Biochemist: How does an antibody grip a surface where lysines, arginine and glutamates lie among hydrophobic side chains and exposed glycine backbone? That is the problem posed by Far upstream element-binding protein 1.

The target sequence is SMNAVQEIMIPASKAGLVIGKGGETIKQLQERAGVKMVMIQDGPQNTGADKPLRITGDPYKVQQAKEMVLELIRDQG

The starting Fv is VH: EVQLVESGGGLVQPGGSLRLSCAASGFTLSDYYMTWVRQAPGKGLEWVSVIGVGGSTNYADSVKGRFTISRHNSKNTLFLQMNSLRAEDTAVYYCAREDVTDNEEVWGQGTTVTVSS VL: DIQMTQSPSSLSASVGDRVTITCRASQSGILDVNWYQQKPGKAPKLLIFAHDVLQTGAPSRFSGSGSGTDFTLTISSLQPEDFATYYCQQDDSDGRQTFGQGTKLEIK

The two are predicted to dock like this:
């Protein structure tokens, strides 16, 4: 009953980076942080809009997971 | 078109073995988490096993030590090796591709395993 | 070792009724609760994921809710095609899954 649910908006151009090949990256992030993560899409068509990443778990772990994701997408190559 | 087709089910005696196959088409199987789920006649769904992209595996307690999930990447095929079969393993076995995005899950049609004397 | 206890196990209802099915998890924490519809002889079909997100293409009369260990699937106005068996399912960060035992929804 102590779960936090937070959504962070992921740029469409970075969604593939967060998900990874076959979902491997997002699954590993879940395991490392001890949270559940789901990338939510906009119905049947991609609009190029930011995509919500929903993170569920212990509030402290959710905050850590947010930081891991934000750090991952901050790469300005 | 993305498809999964299970095969290898049949009648087997208790203590016997069977290997189920799940042939994937339209996508590269090793790029996804792949799952086996079973359903005993007239009963609910029961998760059996999962294999991840990096090859990590996990199993339901009811099958751990008896069942082995694996894949053959060049054949684009998932397997479930079932040993020491028991009557309670009787079920339709489905393979499924997990998706962590828009949740367009892909399921096969199922293959039937019957464990009976 | 997370258990999902679904209730009721069966339920009779009429077209137009509001129907509620519940699931209780044995542990709090990291649950991602999904809801599936299954018709006889068919593979299950995902309706709701992440507790309350409607799957693309699923009818808007389906909704999910819940917090902590208690989760609910609601059908706001039952239609003839909704008579089926419904399962809740949790999915943890290790890829382990647990299904509830199912709720058979029958025509009254």
């Amino acid at each position: 009953s102590m779960n936090a649910v937070q959504e962070i908006m992921i740029p469409a151009s970075k969604a593939g980076l967060v998900i990874g090949k076959g979902g491997e990256t997002i699954k590993q992030l879940q395991e490392r942080a001890g949270v559940k993560m789901v990338m939510i899409q906009d119905g049947p068509q991609n609009t190029g809009a930011d995509k919500p990443l929903r993170i569920t778990g212990d509030p402290y772990k959710v905050q850590q997971a947010k930081e891991m994701v934000l750090e991952l997408i901050r790469d300005q190559g | 078109e993305v498809q999964l087709v299970e095969s290898g089910g049949g009648l087997v005696q208790p203590g016997g073995s069977l290997r189920l196959s799940c042939a994937a088409s339209g996508f590269t199987l090793s790029d996804y988490y792949m799952t086996w789920v079973r359903q005993a006649p007239g009963k609910g769904l029961e998760w059996v096993s999962v294999i991840g992209v990096g090859g990590s595996t996990n199993y339901a307690d009811s099958v751990k030590g008896r069942f082995t999930i694996s894949r053959h990447n060049s054949k684009n095929t998932l397997f479930l090796q079932m040993n020491s079969l028991r009557a309670e393993d009787t079920a339709v076995y489905y393979c499924a591709r997990e998706d962590v995005t828009d949740n367009e899950e892909v399921w096969g049609q199922g293959t039937t395993v019957t464990v009976s004397s | 070792d997370i258990q999902m206890t679904q209730s009721p196990s069966s339920l009779s209802a009429s077209v137009g009724d509001r129907v509620t099915i519940t699931c209780r998890a044995s542990q709090s924490g990291i649950l991602d609760v999904n809801w599936y519809q299954q018709k006889p002889g068919k593979a299950p079909k995902l309706l709701i994921f992440a507790h309350d997100v409607l799957q693309t293409g699923a009818p808007s009369r389906f909704s999910g809710s819940g917090s902590g260990t208690d989760f609910t699937l609601t059908i706001s106005s039952l239609q003839p095609e909704d008579f089926a068996t419904y399962y809740c399912q949790q999915d943890d960060s290790d890829g382990r899954q647990t299904f509830g035992q199912g709720t058979k929804l029958e025509i009254k």

Structural biologist: Burying charges costs hydration, so they generally need partners. Every structure and outcome here is a computed prediction, not a measurement. Numbering runs sequentially along each chain; H: and L: mark the heavy and light chains, and unprefixed residues are the target's.

Biochemist: What do H:p.Tyr32Asn and L:p.Ser93Gly do?

Structural biologist: The variant ranks far lower than the start. H:Tyr32 grazes Gly22, and L:Ser93 brushes Gln30, Glu31 and Val35. With both shortened, no reliable binding arrangement emerges, which such light contacts hardly explain.

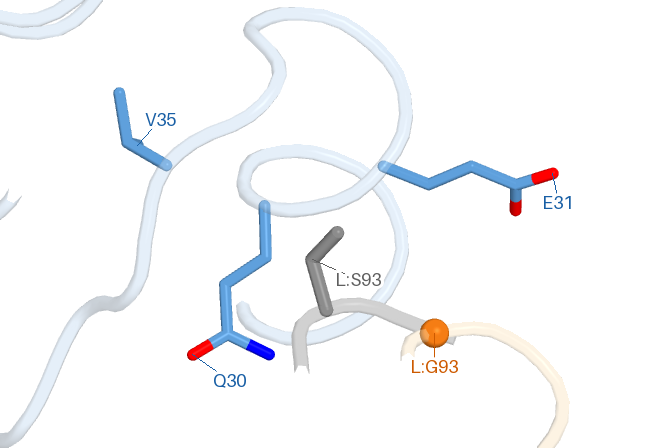
L:p.Ser93Gly near Gln30, Glu31 and Val35, with the old side chain gray, the new orange and target residues blue. These views use one predicted model apiece and draw its polar contacts as dashes; the description keeps to bonds found in a majority of the models.

Biochemist: And H:p.Thr101Val, H:p.Asp102Asn and L:p.Ser93Phe?

Structural biologist: This ranks far higher and becomes the running best. L:Phe93 lies against Glu31 and Gly34, plausibly because glycine leaves room for a ring. In CDR-H3, position 101 loosens on Ile19 and 102 leaves Gln41, while H:Asp31 loses its backbone hydrogen bond to Gly22. No substitution can take sole credit.

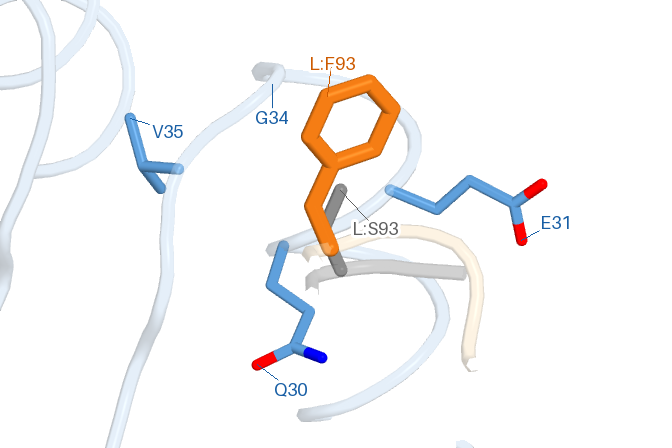
L:p.Ser93Phe beside Gln30, Glu31, Gly34 and Val35.

Biochemist: What about H:p.Asp31Tyr, L:p.Ile30Phe, L:p.Asp32Phe and L:p.Phe93Glu?

Structural biologist: They rank far lower, without a dependable pose. The aspartates' salt bridges to Lys21 and Lys36 become impossible, and L:Glu93 would bring negative charge toward Glu31.

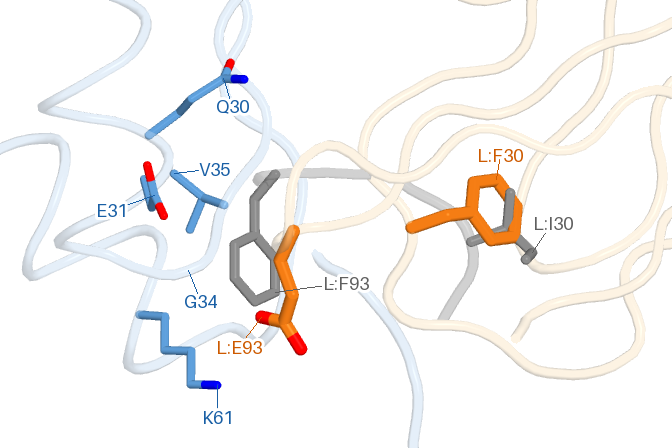
L:p.Phe93Glu and L:p.Ile30Phe, overlaid on the earlier pose, with Glu31, Val35 and Lys61.

Biochemist: How about H:p.Asn103Ala, L:p.Gly29Thr and L:p.Ile30Arg?

Structural biologist: Far lower than the running best. Alanine cannot keep H:Asn103's hydrogen bond to the Met39 backbone, and L:Arg30 loses the backbone bond from L:Ile30 to Asn3. New H:Val100 contacts with Ile26, Lys27 and Met39 apparently fail to compensate.

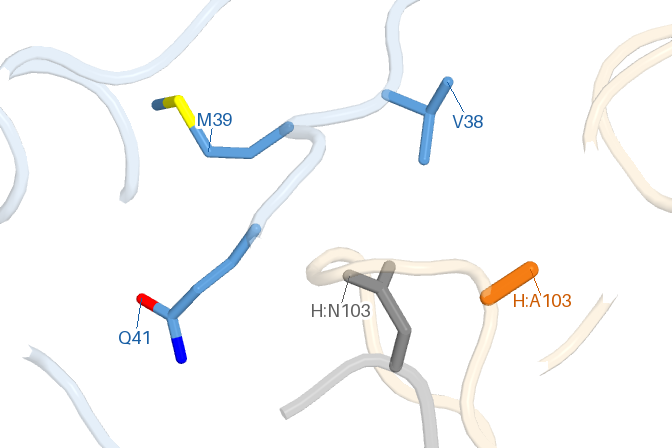
H:p.Asn103Ala near Val38, Met39 and Gln41.

Biochemist: Suppose we take H:p.Tyr33Leu, H:p.Gly52Ser, L:p.Gly29Pro and L:p.Ile30Arg?

Structural biologist: The ranking falls steeply, and the docking is uncertain. H:Tyr33 rests on Lys27 and hydrogen-bonds to Glu24, a bond leucine cannot make. Replacing two glycines may also strain the loops.

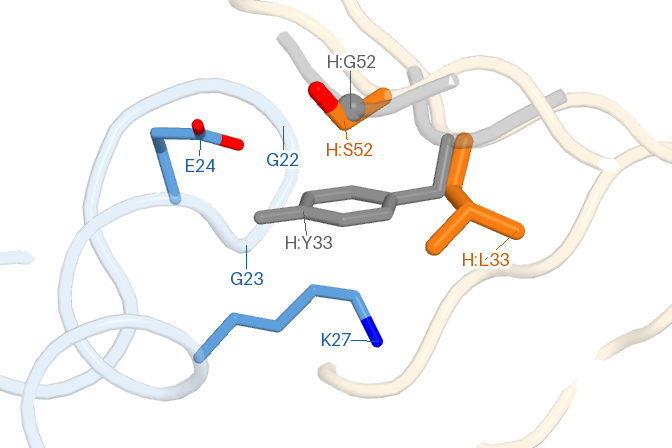
H:p.Tyr33Leu and H:p.Gly52Ser with Gly22, Glu24 and Lys27.

Biochemist: And H:p.Gly54Asp, H:p.Glu98Leu, L:p.Ile30Phe and L:p.Phe93Leu?

Structural biologist: That variant ranks far lower and has no trustworthy pose. It gives up H:Glu98's salt bridge to Lys27 and the ring over Gly34, and alters positions whose backbones bond to Glu24 and Asn3.

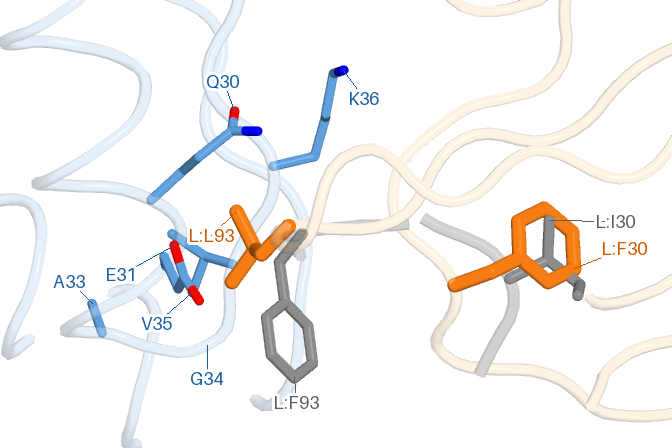
L:p.Phe93Leu and L:p.Ile30Phe, overlaid on the earlier pose, with Glu31, Gly34 and Val35.

Biochemist: What comes of H:p.Asp31Pro with L:p.His51Phe?

Structural biologist: The pair ranks higher, giving a new running best. Proline gives up the Lys21 salt bridge but nestles against Lys21 and Gly22. In CDR-L2, L:Phe51 reaches Thr56, where histidine has no stable contact. H:Tyr33 gains a hydrogen bond to Glu31, though L:Phe93 slips off that residue. Added nonpolar contact may outweigh the lost charge pair.

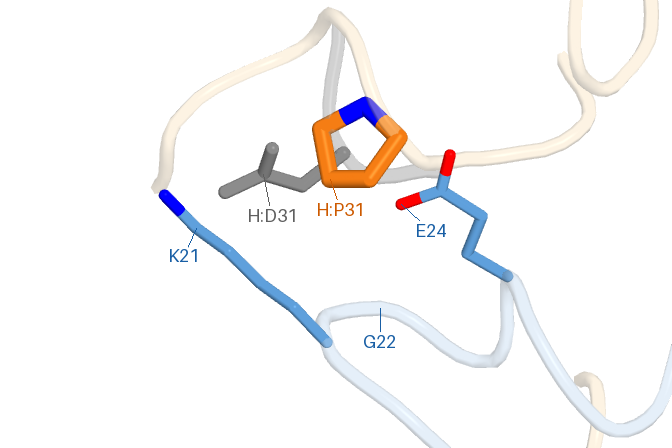
H:p.Asp31Pro with Lys21, Gly22 and Glu24, the old binder overlaid on the new pose.

Biochemist: Then H:p.Pro31Phe, H:p.Val101Gly, H:p.Asn103Thr and H:p.Glu104Ser?

Structural biologist: These rank much lower. H:Phe31 keeps Lys21 but not Gly22. H:Val101, which in the running best covers Ile19 and Met39, shrinks to a glycine skimming Val38, probably uncovering that hydrophobic patch. Positions 103 and 104 make no lasting contact either way.

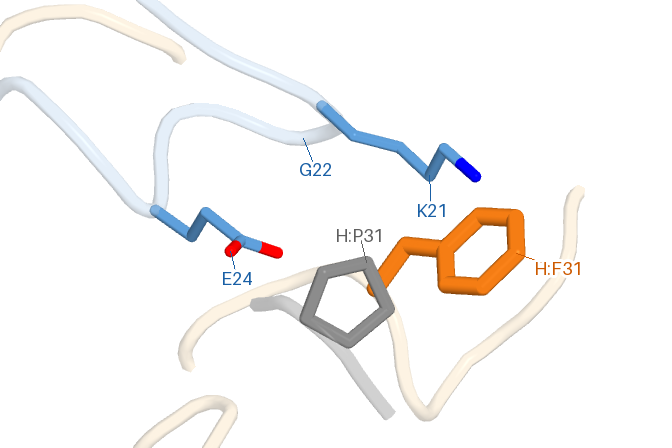
H:p.Pro31Phe beside Lys21, Gly22 and Glu24.

Biochemist: Where do H:p.Tyr33Arg, H:p.Val53Lys, L:p.Leu31Met and L:p.Asp91Asn land?

Structural biologist: Lower, and in a different pose. H:Arg33 trades Lys27 and Glu31 for a salt bridge with Asp42, H:Lys53 leaves Glu24 to pair with Glu7, and L:Met31 moves from Val35 to Ile19, Val38 and Met39. Neutral L:Asn91 loses Lys36. New salt bridges alone do not guarantee better predicted binding.

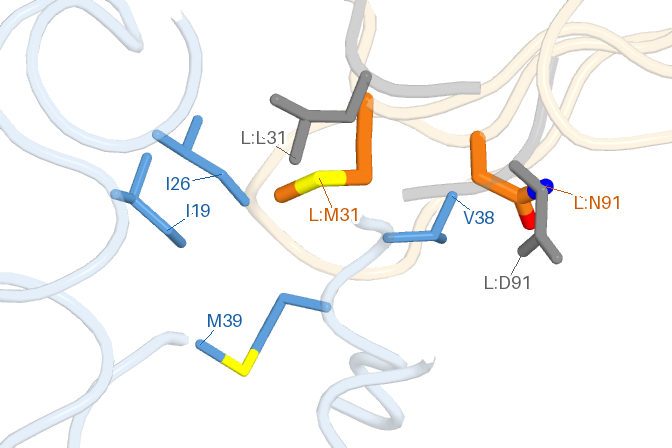
L:p.Leu31Met and L:p.Asp91Asn with Ile19, Val38 and Met39, the old binder overlaid on the new pose.

Biochemist: What of H:p.Pro31Arg, H:p.Val53Glu, L:p.Asp52Asn and L:p.Val53His?

Structural biologist: The variant ranks far below the running best. H:Glu53 puts a like charge beside Glu24, H:Arg31 only grazes Lys21 and Gly22, and L:Asn52 reduces the Arg54 salt bridge to a hydrogen bond. L:His53 still meets Ile40, so charge mismatch seems the likelier cause.

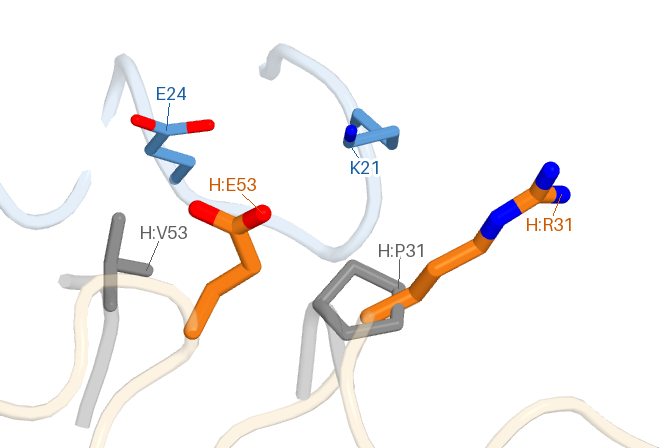
H:p.Val53Glu and H:p.Pro31Arg with Lys21 and Glu24, the old binder overlaid on the new pose.

Biochemist: And H:p.Asn103Val, L:p.Ser28Gln, L:p.Asp32Leu and L:p.Ala50Val?

Structural biologist: A large drop in rank, with no convincing placement. Leucine cannot replace L:Asp32's charge at Lys36. L:Ala50 fits against Val38 while its backbone bonds to Arg54, so valine may crowd that spot.

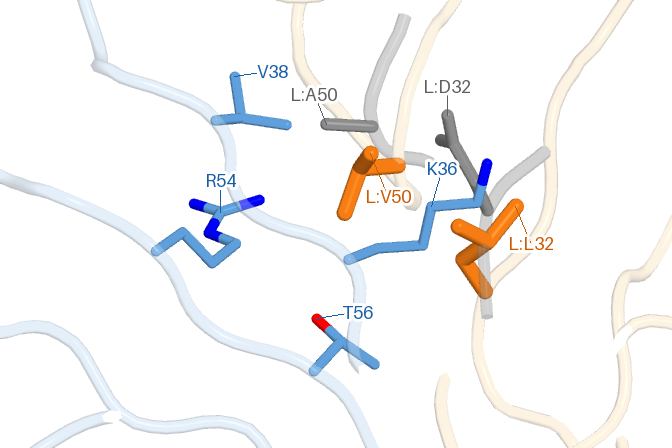
L:p.Ala50Val and L:p.Asp32Leu with Lys36, Val38, Arg54 and Thr56.

Biochemist: How do H:p.Tyr33Arg, H:p.Val53Asn, L:p.Asp32Gln and L:p.Asp91Leu fare?

Structural biologist: They rank far lower, and the pose is unresolved. Lys36 loses both aspartate partners, while the tyrosine on Lys27 and Glu31 and the valine on Glu24 and Gln28 disappear too.

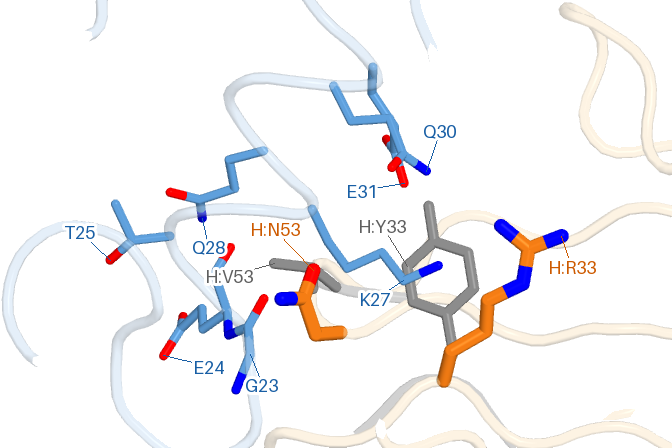
H:p.Tyr33Arg and H:p.Val53Asn, overlaid on the earlier pose, with Glu24, Lys27, Gln28 and Glu31.

Biochemist: What about H:p.Pro31Asp, H:p.Gly54Asp, H:p.Glu105Leu and L:p.Gly95Ser?

Structural biologist: This set ranks higher and takes over as the running best. H:Asp31 restores the Lys21 salt bridge, and L:Ser95 adds a hydrogen bond to Lys27 where glycine offers none. H:Asp54 and H:Leu105 make no persistent contact, so their share is unclear, though H:Asp54 is evidently tolerable here.

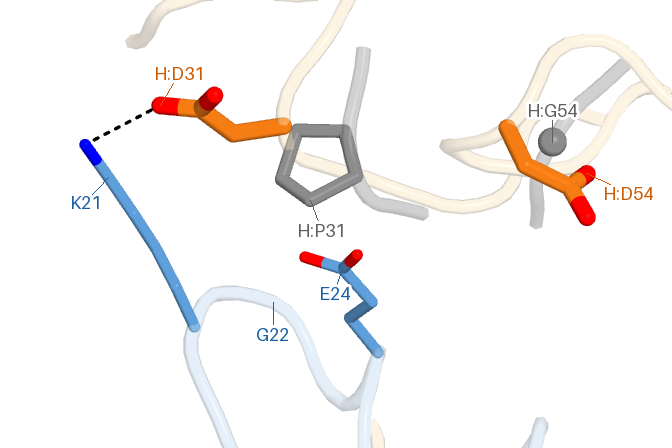
H:p.Pro31Asp and H:p.Gly54Asp with Lys21, Gly22 and Glu24.

Biochemist: And H:p.Tyr33Ser, L:p.Phe93Ala, L:p.Asp94Asn and L:p.Ser95Asn?

Structural biologist: Together they rank far lower. H:Ser33 and L:Asn95 merely brush Lys27, and the hydrogen bonds from those positions go. L:Ala93 just reaches Gly34, whereas phenylalanine covers Gly34 and Val35. L:Asn94 loses a faint contact with Glu31, which H:Asp54 now approaches with like charge. Losing both rings probably matters.

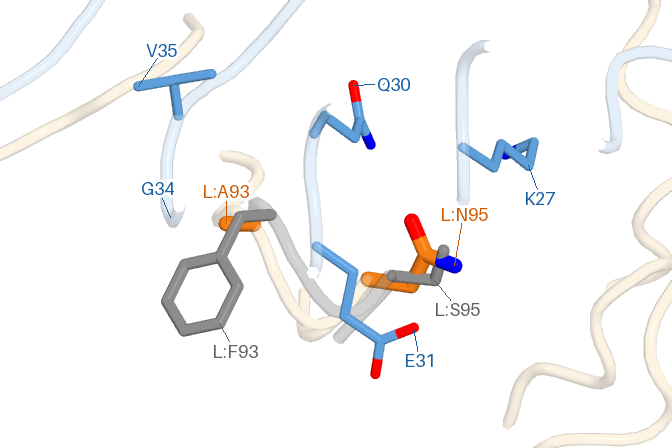
L:p.Phe93Ala and L:p.Ser95Asn with Lys27, Glu31, Gly34 and Val35.

Biochemist: What happens with H:p.Asp31Lys, L:p.Asp32Glu, L:p.Phe51Glu and L:p.Phe93Val?

Structural biologist: Its rank is much lower. L:Glu32 preserves the Lys36 salt bridge, but H:Lys31 cannot pair with Lys21, and L:Glu51 leaves Thr56. L:Val93 shifts to Val35 and Lys36, losing Gly34 and a backbone bond to Gln30.

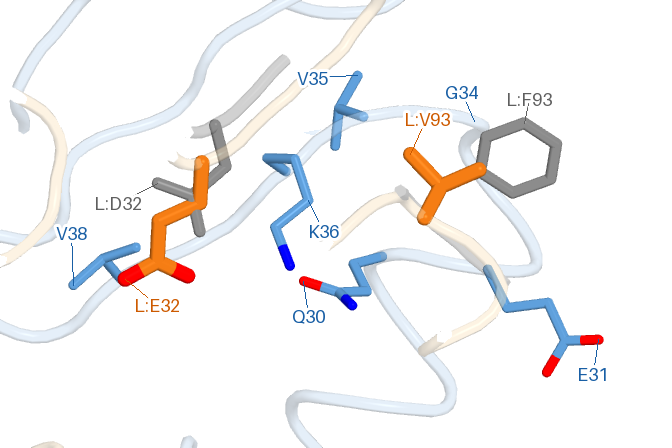
L:p.Phe93Val and L:p.Asp32Glu with Gly34, Val35, Lys36 and Val38.

Biochemist: Which design is best overall?

Structural biologist: The one carrying H:p.Gly54Asp, H:p.Thr101Val, H:p.Asp102Asn, H:p.Glu105Leu, L:p.His51Phe, L:p.Ser93Phe and L:p.Gly95Ser. It ranks far higher than the start, with a confidently predicted interface.

Its sequence is VH: EVQLVESGGGLVQPGGSLRLSCAASGFTLSDYYMTWVRQAPGKGLEWVSVIGVDGSTNYADSVKGRFTISRHNSKNTLFLQMNSLRAEDTAVYYCAREDVVNNELVWGQGTTVTVSS VL: DIQMTQSPSSLSASVGDRVTITCRASQSGILDVNWYQQKPGKAPKLLIFAFDVLQTGAPSRFSGSGSGTDFTLTISSLQPEDFATYYCQQDDFDSRQTFGQGTKLEIK

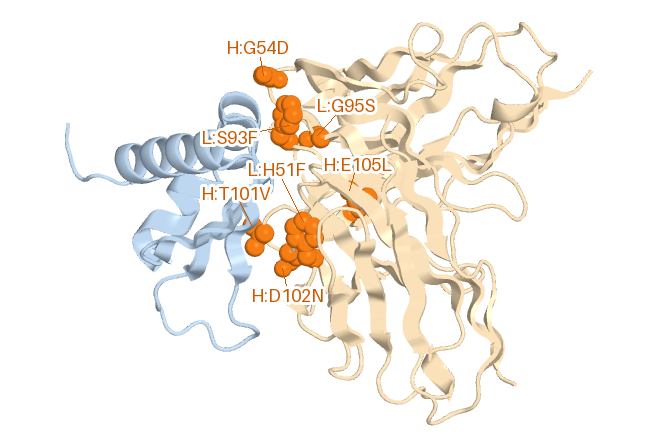
The final complex, target pale blue and binder pale orange, with side chains that differ from the start as orange spheres.

Biochemist: So what does this target want?

Structural biologist: The predictions favor acidic partners for its basic residues: H:Asp31 for Lys21, H:Glu98 for Lys27, L:Asp32 and L:Asp91 for Lys36, and L:Asp52 for Arg54. Proline also serves at H:31, and L:Ser95 gives Lys27 a small polar partner.

They favor rings at H:Tyr33 against Lys27 and Glu31, L:Phe93 over Gly34 and Val35, and L:Phe51 on Thr56. Hydrophobic side chains complete the fit: H:Val100 on Ile19, L:Leu31 on Val35, L:Phe49 and small L:Ala50 on Val38, and L:Val53 on Ile40.

Since substitutions always come in groups, each preference is an inference. The predictions argue against shrinking those rings, neutralizing the partners of Lys36, or placing a positive charge at H:31 beside Lys21 or a negative one at H:53 beside Glu24.